# Shaping a minibinder for an ACB domain

A lone aspartate stands among the lysines and hydrophobic side chains of this site on the target, a eukaryotic ACB domain-containing protein. Every structure and outcome here comes from computation, with nothing measured in the laboratory.

Target sequence: MANTGCQVTARAAICRFARFSVSRFLINLYTMSLDERFNKAAENVKNLKSKPSDEDLLELYGLFKQATVGDVNTSAPGLLDLKGKAKWNAWNGRKGLSQDQAKEQYIAKADSLVSSLGLA

Starting binder, 70 residues: DSDSTEALELLFEAYIDLYFFQQQIEDGEVDPREVKKTLKEFRKRAKRVNLSDEDREEFDQLEAGFENLI

In silico complex, binder last:
Amino acid sequence: MANTGCQVTARAAICRFARFSVSRFLINLYTMSLDERFNKAAENVKNLKSKPSDEDLLELYGLFKQATVGDVNTSAPGLLDLKGKAKWNAWNGRKGLSQDQAKEQYIAKADSLVSSLGLA
Amino acid sequence: DSDSTEALELLFEAYIDLYFFQQQIEDGEVDPREVKKTLKEFRKRAKRVNLSDEDREEFDQLEAGFENLI
């Protein structure tokens, strides 16, 4: 009889493992990887029809640094370096996100900007 | 296809810094020496990365943008 839910422990583990392996293979064949989607999103941001707001660009910057480097690893800039401080604060504000989580959030923000501003 | 990830980092960070310098000029607060220092750092990074022809062209456009602020 058909095994409807992989209800036995050893058999469920084998069934789940085999299904997981096949699914990952098919995903790689038919979908862009996270890194490919992240790279495309960064390219799209540079090709927006209109300039994003300063706030949106700082958000993208912070997510980009979290995605490519991880948690902030520099000291906060001095008080007179307002631009450096804004960039650092945007990065530090994303501390704790995994690099993959930051890539996903970057993609979502970039897609939102494409929808609102359009691509050139 | 050299270091596509490092090229992405270089180009996006240069794009961001150029954008903010351009905003500072509109506010009358840009320091050309700061622009020169920043461009010099990106040029050094660009020598380290083996950029594709397309990425090199994009970097050259960003570089010209920095130079216009000096």

The binder mainly uses its first helix. Its Leu8, Phe12, Ile16 and Phe20 lie along a hydrophobic surface that includes target Leu57, Leu58, Tyr61 and Phe64. Binder Glu13, Asp17 and Glu58 pair with target Lys65, Lys87 and Lys46, respectively. Each round makes substitutions in the incumbent, the best binder so far, and they lie in helix 1 unless stated otherwise.

## Round 1

Is Q23R worth making in the binder?

Prediction: Probably, yes. A gain in binding is expected. Binder Gln23 only grazes target Asp54, whereas the longer, positively charged arginine forms a salt bridge with it. That pairing likely outweighs the packing binder Leu8 loses against target Asn39 and Ala42. Q23R is carried forward.

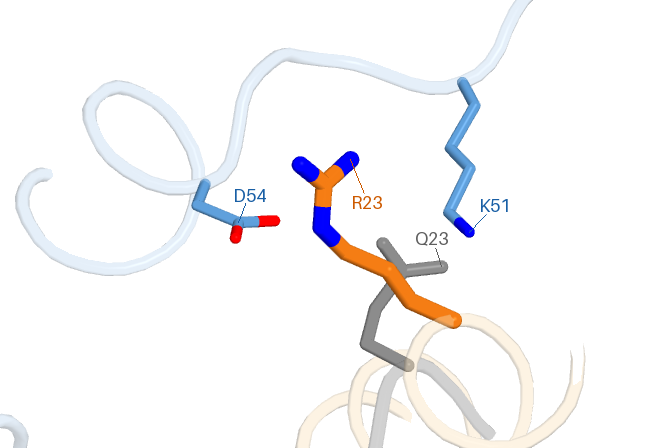
Q23R beside target Lys51 and Asp54, with the old side chain gray, the new one orange and target residues blue. In every panel, a dashed line is a polar contact in that particular model; the text counts only contacts that most of the models share.

## Round 2

Would you expect E13Y to destabilise the complex?

Prediction: Yes, it is likely to be greatly destabilised. Binder Glu13 forms a salt bridge with target Lys65, while Tyr13 rests against target Lys46 in a different pose. A bulky, neutral ring cannot replace the charge pair, which may help position the helix. The incumbent stays.

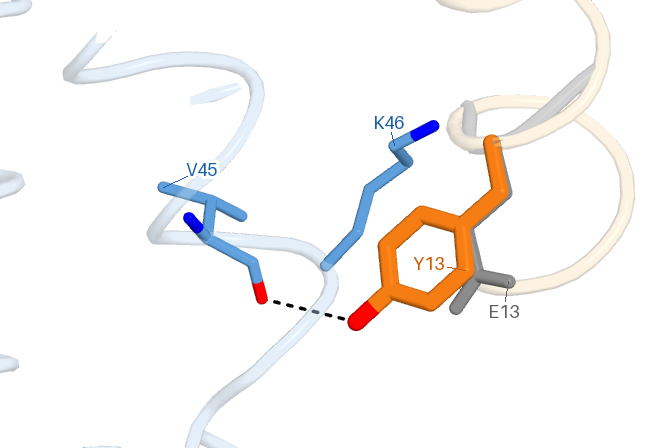
E13Y near target Val45 and Lys46, with the old binder laid onto the new pose.

## Round 3

Does R23Y+E34R+E58R make the binder bind better?

Prediction: No, modelled binding is far worse, and no reliable pose emerges. The substitutions remove the charges pairing binder Arg23 with target Asp54 and binder Glu58, in helix 3, with target Lys46. Those losses may outweigh any relief of repulsion between binder Glu34, in helix 2, and target Asp81. None is kept.

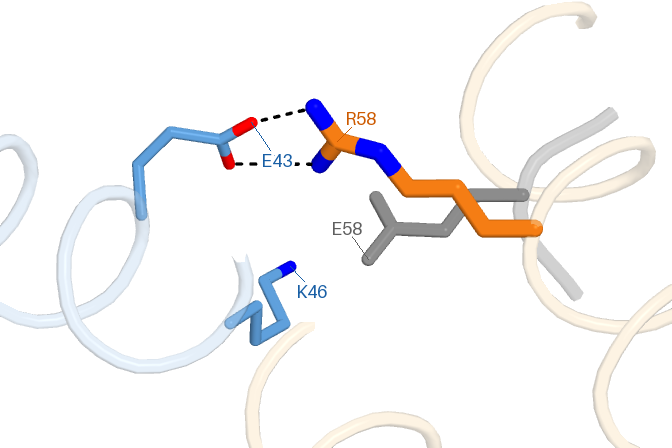
E58R beside target Glu43 and Lys46.

## Round 4

Does F20V+F21L damage binding to the target?

Prediction: It does; computed binding suffers badly. In the incumbent, Phe20 lies against target Asp54 and Leu58, and Phe21 against target Lys83. The smaller replacements may leave that surface uncovered, but the variant cannot be placed with confidence, and this round does not separate their effects. Both are dropped.

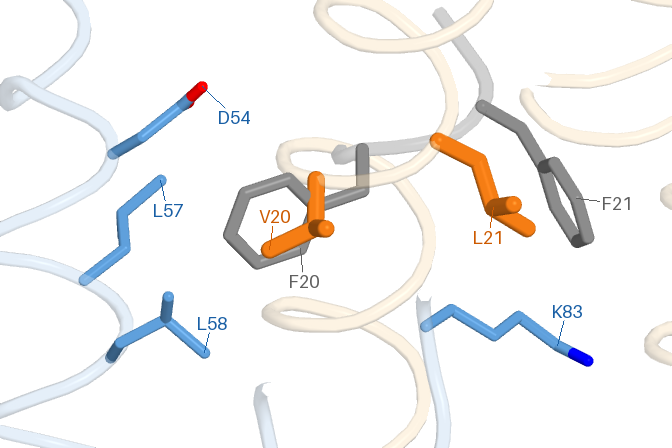
F20V+F21L with target Asp54, Leu57, Leu58 and Lys83.

## Round 5

Would L8M+Y19F be worthwhile?

Prediction: Probably not; binding is predicted to fall. Binder Met8 meets target Phe38 and Phe64 as leucine did. Binder Phe19 keeps the tyrosine's packing against target Lys51 and Leu57 and also reaches target Asp54. These contacts do not explain the decline. The incumbent stands.

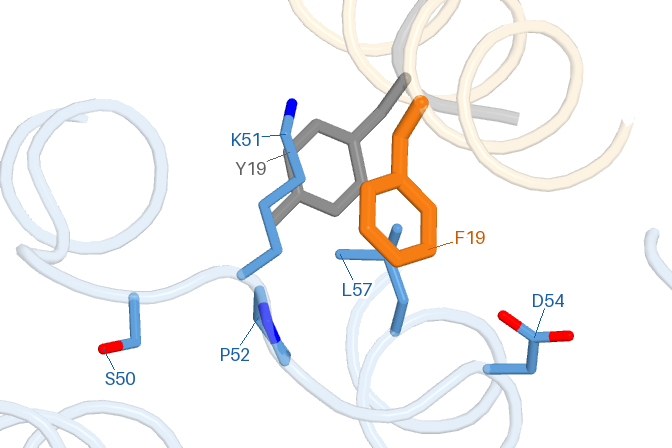
Y19F among target Lys51, Pro52, Asp54 and Leu57.

## Round 6

Should D17Y+F20N+E58D be expected to destabilise the complex?

Prediction: Yes, a large loss of stability is likely, with no dependable pose. Binder Asp17 gives up the charge that pairs with target Lys87, and a small polar residue replaces the ring against target Leu58. In helix 3, binder Asp58 has less reach toward target Lys46. Any of these could contribute, and the set is discarded.

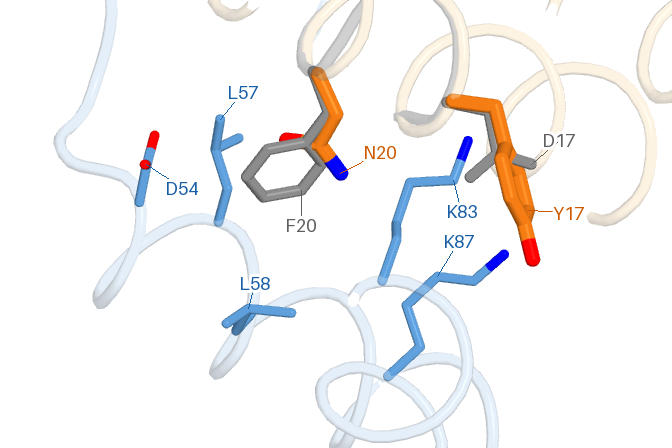
F20N+D17Y laid onto the earlier pose, near target Asp54, Leu58, Lys83 and Lys87.

## Round 7

Does L11M+F20W+E26L improve binding?

Prediction: No, it is expected to bind worse. Binder Trp20 keeps contact with target Leu58 but trades target Asp54 for Lys83 and Lys87. Binder Leu11 only brushed target Lys46, and neither Met11 nor Leu26 makes steady contact. The larger ring may fit less well, though its effect is not isolated. The incumbent remains.

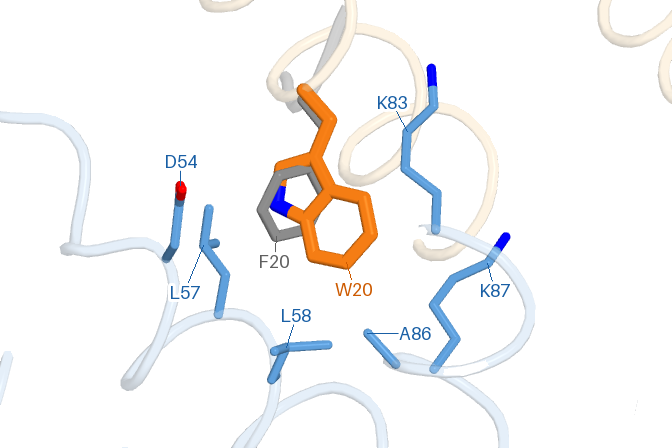
F20W among target Asp54, Leu58, Lys83 and Lys87.

## Round 8

Is E9K harmful to binding?

Prediction: It is; modelled binding suffers. Binder Lys9 still lies against target Phe64 and Thr68, but lacks the glutamate's hydrogen bond to that threonine. It also brings positive charge near target Lys65, so repulsion is a plausible cause. The binder keeps Glu9.

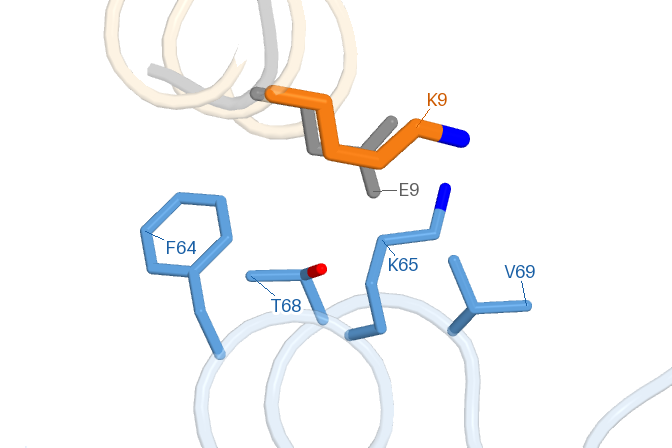
E9K beside target Phe64, Lys65, Thr68 and Val69.

## Round 9

Is F20V worth making on its own?

Prediction: Probably not; binding is predicted to fall steeply. Without the Phe20 ring against target Asp54 and Leu58, the binder finds no convincing pose. Valine is short and branches close to the backbone, so it probably reaches too little of this surface and suits the helix poorly. This alone could account for round 4. Phe20 stays.

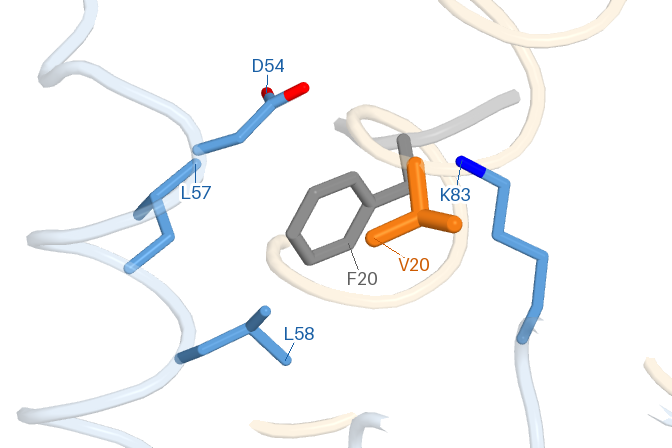
F20V with target Asp54, Leu57, Leu58 and Lys83.

## Round 10

Would L11F+E13Q destabilise the complex?

Prediction: Yes, severe destabilisation is expected, and the pose becomes uncertain. Binder Leu11 hardly meets target Lys46, whereas Glu13 pairs with target Lys65. Glutamine has glutamate's shape without its charge, making the lost salt bridge a reasonable suspect, although the added ring could also matter. Neither is kept.

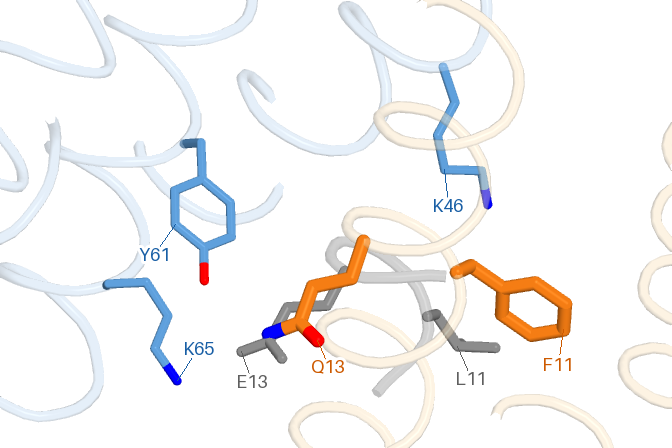
E13Q+L11F near target Lys46, Tyr61 and Lys65.

## Round 11

Does Y15F+Y19L make the binder hold the target better?

Prediction: Yes, computed binding goes up. Binder Phe15 retains contact with target Lys46 and adds Val45, while binder Leu19 preserves the packing against target Lys51 and Leu57. Binder Phe20 also picks up target Lys83. Less polar side chains may suit these surfaces, since even lysine has a long hydrocarbon stem. Both substitutions are carried forward and share the credit.

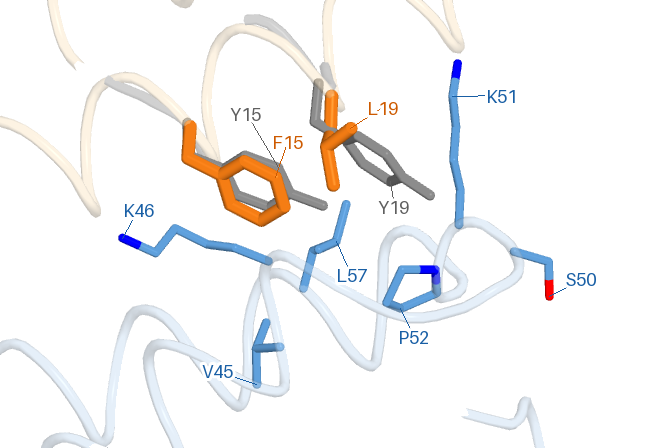
Y19L+Y15F with target Val45, Lys46, Lys51 and Leu57.

## Round 12

Does F12H+D27R damage binding?

Prediction: It doesn't; predicted binding improves. Binder His12 loses the phenylalanine's contact with target Leu60, but stays against target Phe64 and Tyr106 and hydrogen-bonds to the latter. Binder Arg27 forms a salt bridge with target Asp54, where Asp27 had no lasting contact.

Elsewhere, binder Arg23 gains packing and a backbone hydrogen bond with target Lys51, while binder Glu9 leaves target Phe64. Either substitution could supply the gain through better polar pairing, and both enter the incumbent.

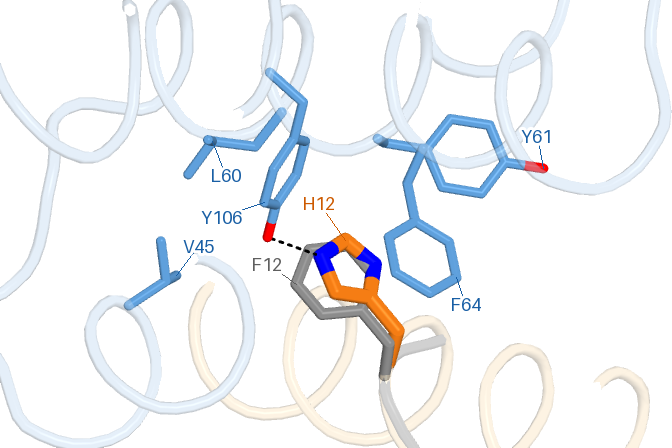
F12H among target Leu60, Tyr61, Phe64 and Tyr106.

## Round 13

Is F15T+I16V+E58I worth adopting?

Prediction: Probably not; a large fall in binding is predicted. Binder Thr15 loses target Val45, and binder Val16 only skims target Leu57 and Tyr61. In helix 3, binder Ile58 touches target Lys46 but cannot form a salt bridge. Thinner packing and the lost charge likely outweigh a new bridge from binder Glu34 to target Lys83. The incumbent stays.

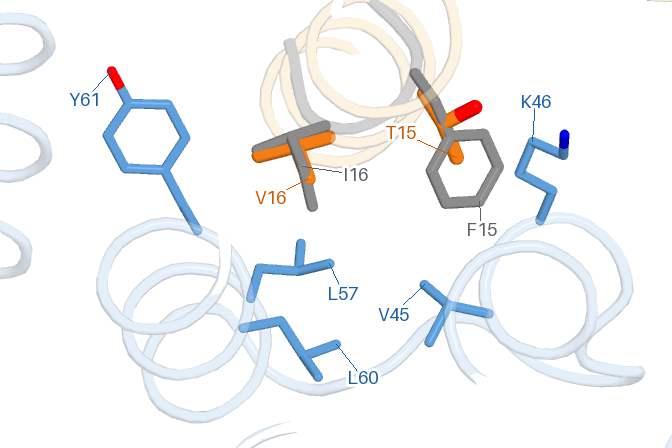
F15T+I16V beside target Val45, Lys46, Leu57 and Tyr61.

## Round 14

Would you expect E9K+R23L to make the complex less stable?

Prediction: Yes, it is likely far less stable. Binder Lys9 forfeits the salt bridge that Glu9 now makes with target Lys65, along with the hydrogen bond to target Thr68. Binder Leu23 still touches target Lys51, but can neither pair with target Asp54 nor hydrogen-bond to the target backbone at Lys51 and Pro52. Both probably contribute, and both are dropped.

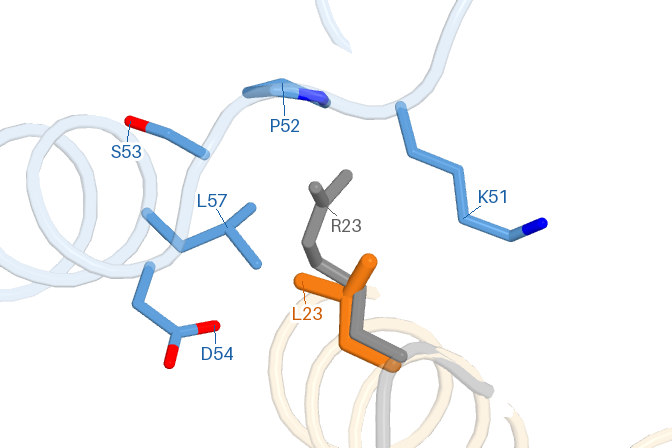
R23L near target Lys51, Pro52, Ser53 and Asp54.

## Round 15

Does F21W+R27L strengthen binding?

Prediction: No, modelled binding weakens. Binder Trp21 rests on target Lys83 as phenylalanine did. Binder Leu27 loses the salt bridge to target Asp54, and binder Arg23 lets go of target Lys51. The missing polar contacts seem the likelier cause, though the substitutions are not tested apart. Neither is kept.

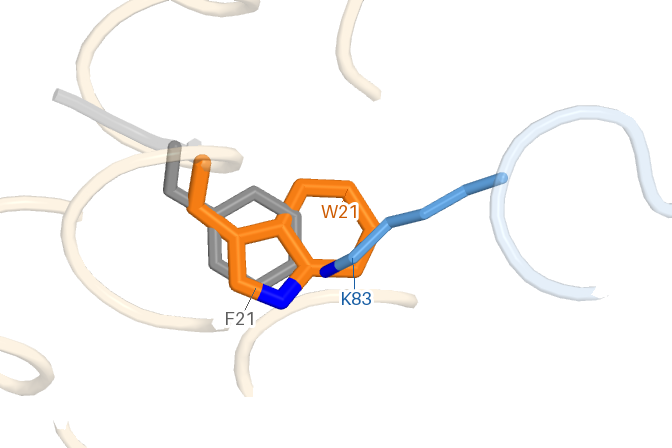
F21W beside target Lys83.

## Round 16

Does S2E+E9I+E13D harm binding?

Prediction: It doesn't; binding is expected to improve. Binder Asp13 preserves the salt bridge to target Lys65 with a shorter side chain, but no longer covers target Tyr61. Binder Ile16 moves its packing from target Leu57 to that tyrosine, and binder Phe20 adds target Lys87.

Binder Ile9 gives up the glutamate's polar bonds while staying against target Thr68, and binder position 2 has no steady contact before or after. The helix may settle more snugly, but no single substitution can be credited. All are carried forward.

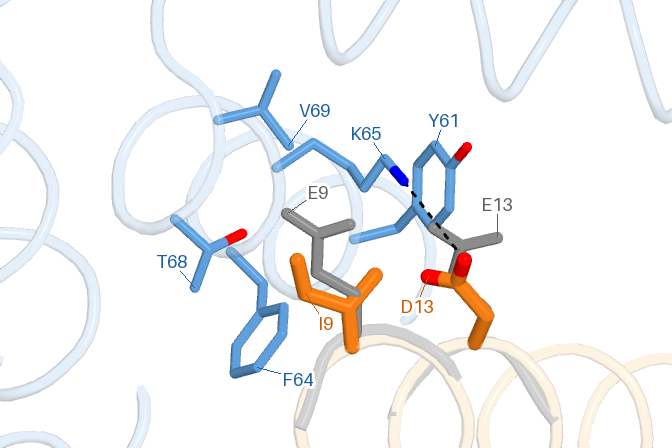
E9I+E13D with target Tyr61, Phe64, Lys65 and Thr68.

## Round 17

Is A14G+N68A worth making?

Prediction: Not for binding; little change is expected. Neither binder position 14 nor position 68, in helix 3, holds a steady contact with the target before or after, which probably explains the indifference. The incumbent is retained.

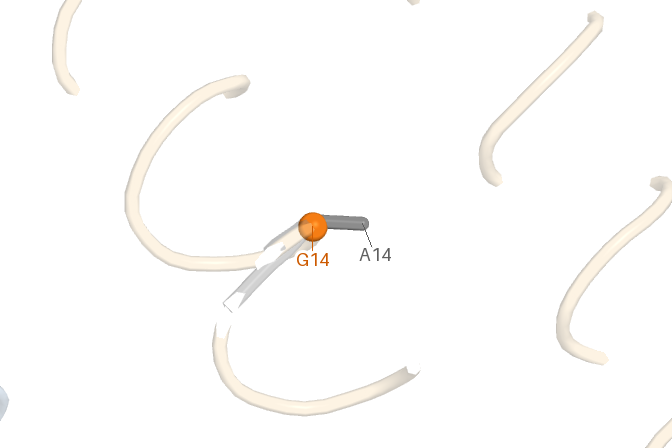
A14G, with no target residue close enough to be drawn.

## Round 18

Would T5R+F20L+F21D destabilise the complex?

Prediction: No, stability likely stays about the same. Binder Leu20 keeps target Asp54, Leu57 and Lys83 but loses Leu58 and Lys87. Binder Asp21 replaces ring packing with a salt bridge to target Lys83, which binder Asp17 also engages. Binder Arg5 hydrogen-bonds to the backbone of target Thr68, where Thr5 made no steady contact. New polar bonds may offset the reduced packing. The incumbent stays.

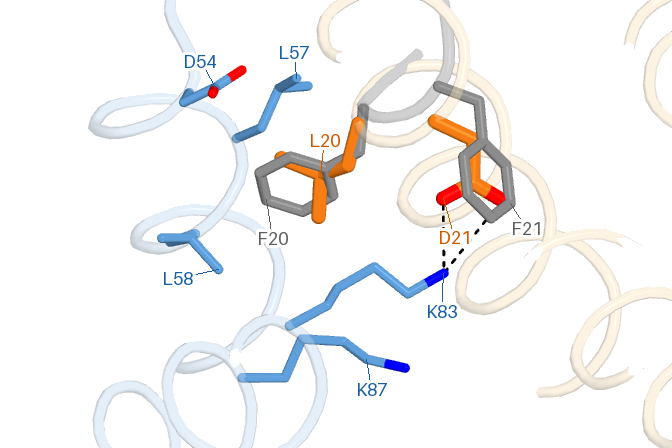
F20L+F21D among target Asp54, Leu57, Leu58, Lys83 and Lys87.

## Round 19

Does D13A+E26L make the binder bind better?

Prediction: No, computed binding is far worse, with no trustworthy pose. In the incumbent, Asp13 pairs with target Lys65, and Glu26 now pairs with target Lys51. Neither nonpolar replacement can do so. The result fits the other losses of charge at binder position 13, though E26L may share the blame. Both are discarded.

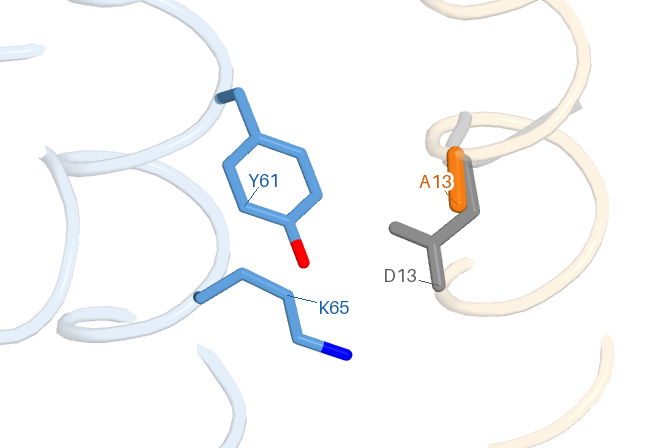
D13A laid onto the earlier pose, beside target Tyr61 and Lys65.

## What this target wants from a binder

The best design is the incumbent from round 16, carrying S2E+E9I+F12H+E13D+Y15F+Y19L+Q23R+D27R. It is predicted to bind far better than the start, and its interface is modelled with confidence.

Final sequence: DEDSTEALILLHDAFIDLLFFQRQIERGEVDPREVKKTLKEFRKRAKRVNLSDEDREEFDQLEAGFENLI

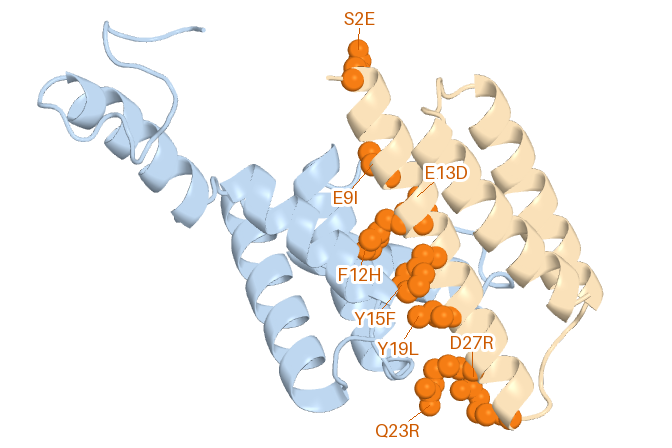
The final complex, with the target pale blue, the binder pale orange and side chains that differ from the start as orange spheres.

The predictions favor a helix with a hydrophobic face bordered by charges that complement the target. An acid at binder position 13 suits target Lys65, and every variant lacking one fares far worse. Binder Asp17, Glu26 and Glu58 meet other target lysines. Arginines at binder positions 23 and 27 suit target Asp54 and the neighbouring loop backbone.

On the hydrophobic face, binder position 20 appears to need reach: phenylalanine serves well, and leucine is tolerated alongside new polar contacts. The favored design also has Phe15, Ile16 and Leu19 for packing, Ile9 against target Thr68, and His12 hydrogen-bonded to target Tyr106. Most of these preferences rest on grouped substitutions, so individual contributions remain uncertain.

The predictions argue against valine at binder position 20, lysine at 9, a neutral residue at 13, and combinations that strip away the arginines near target Asp54 or the acid facing target Lys46.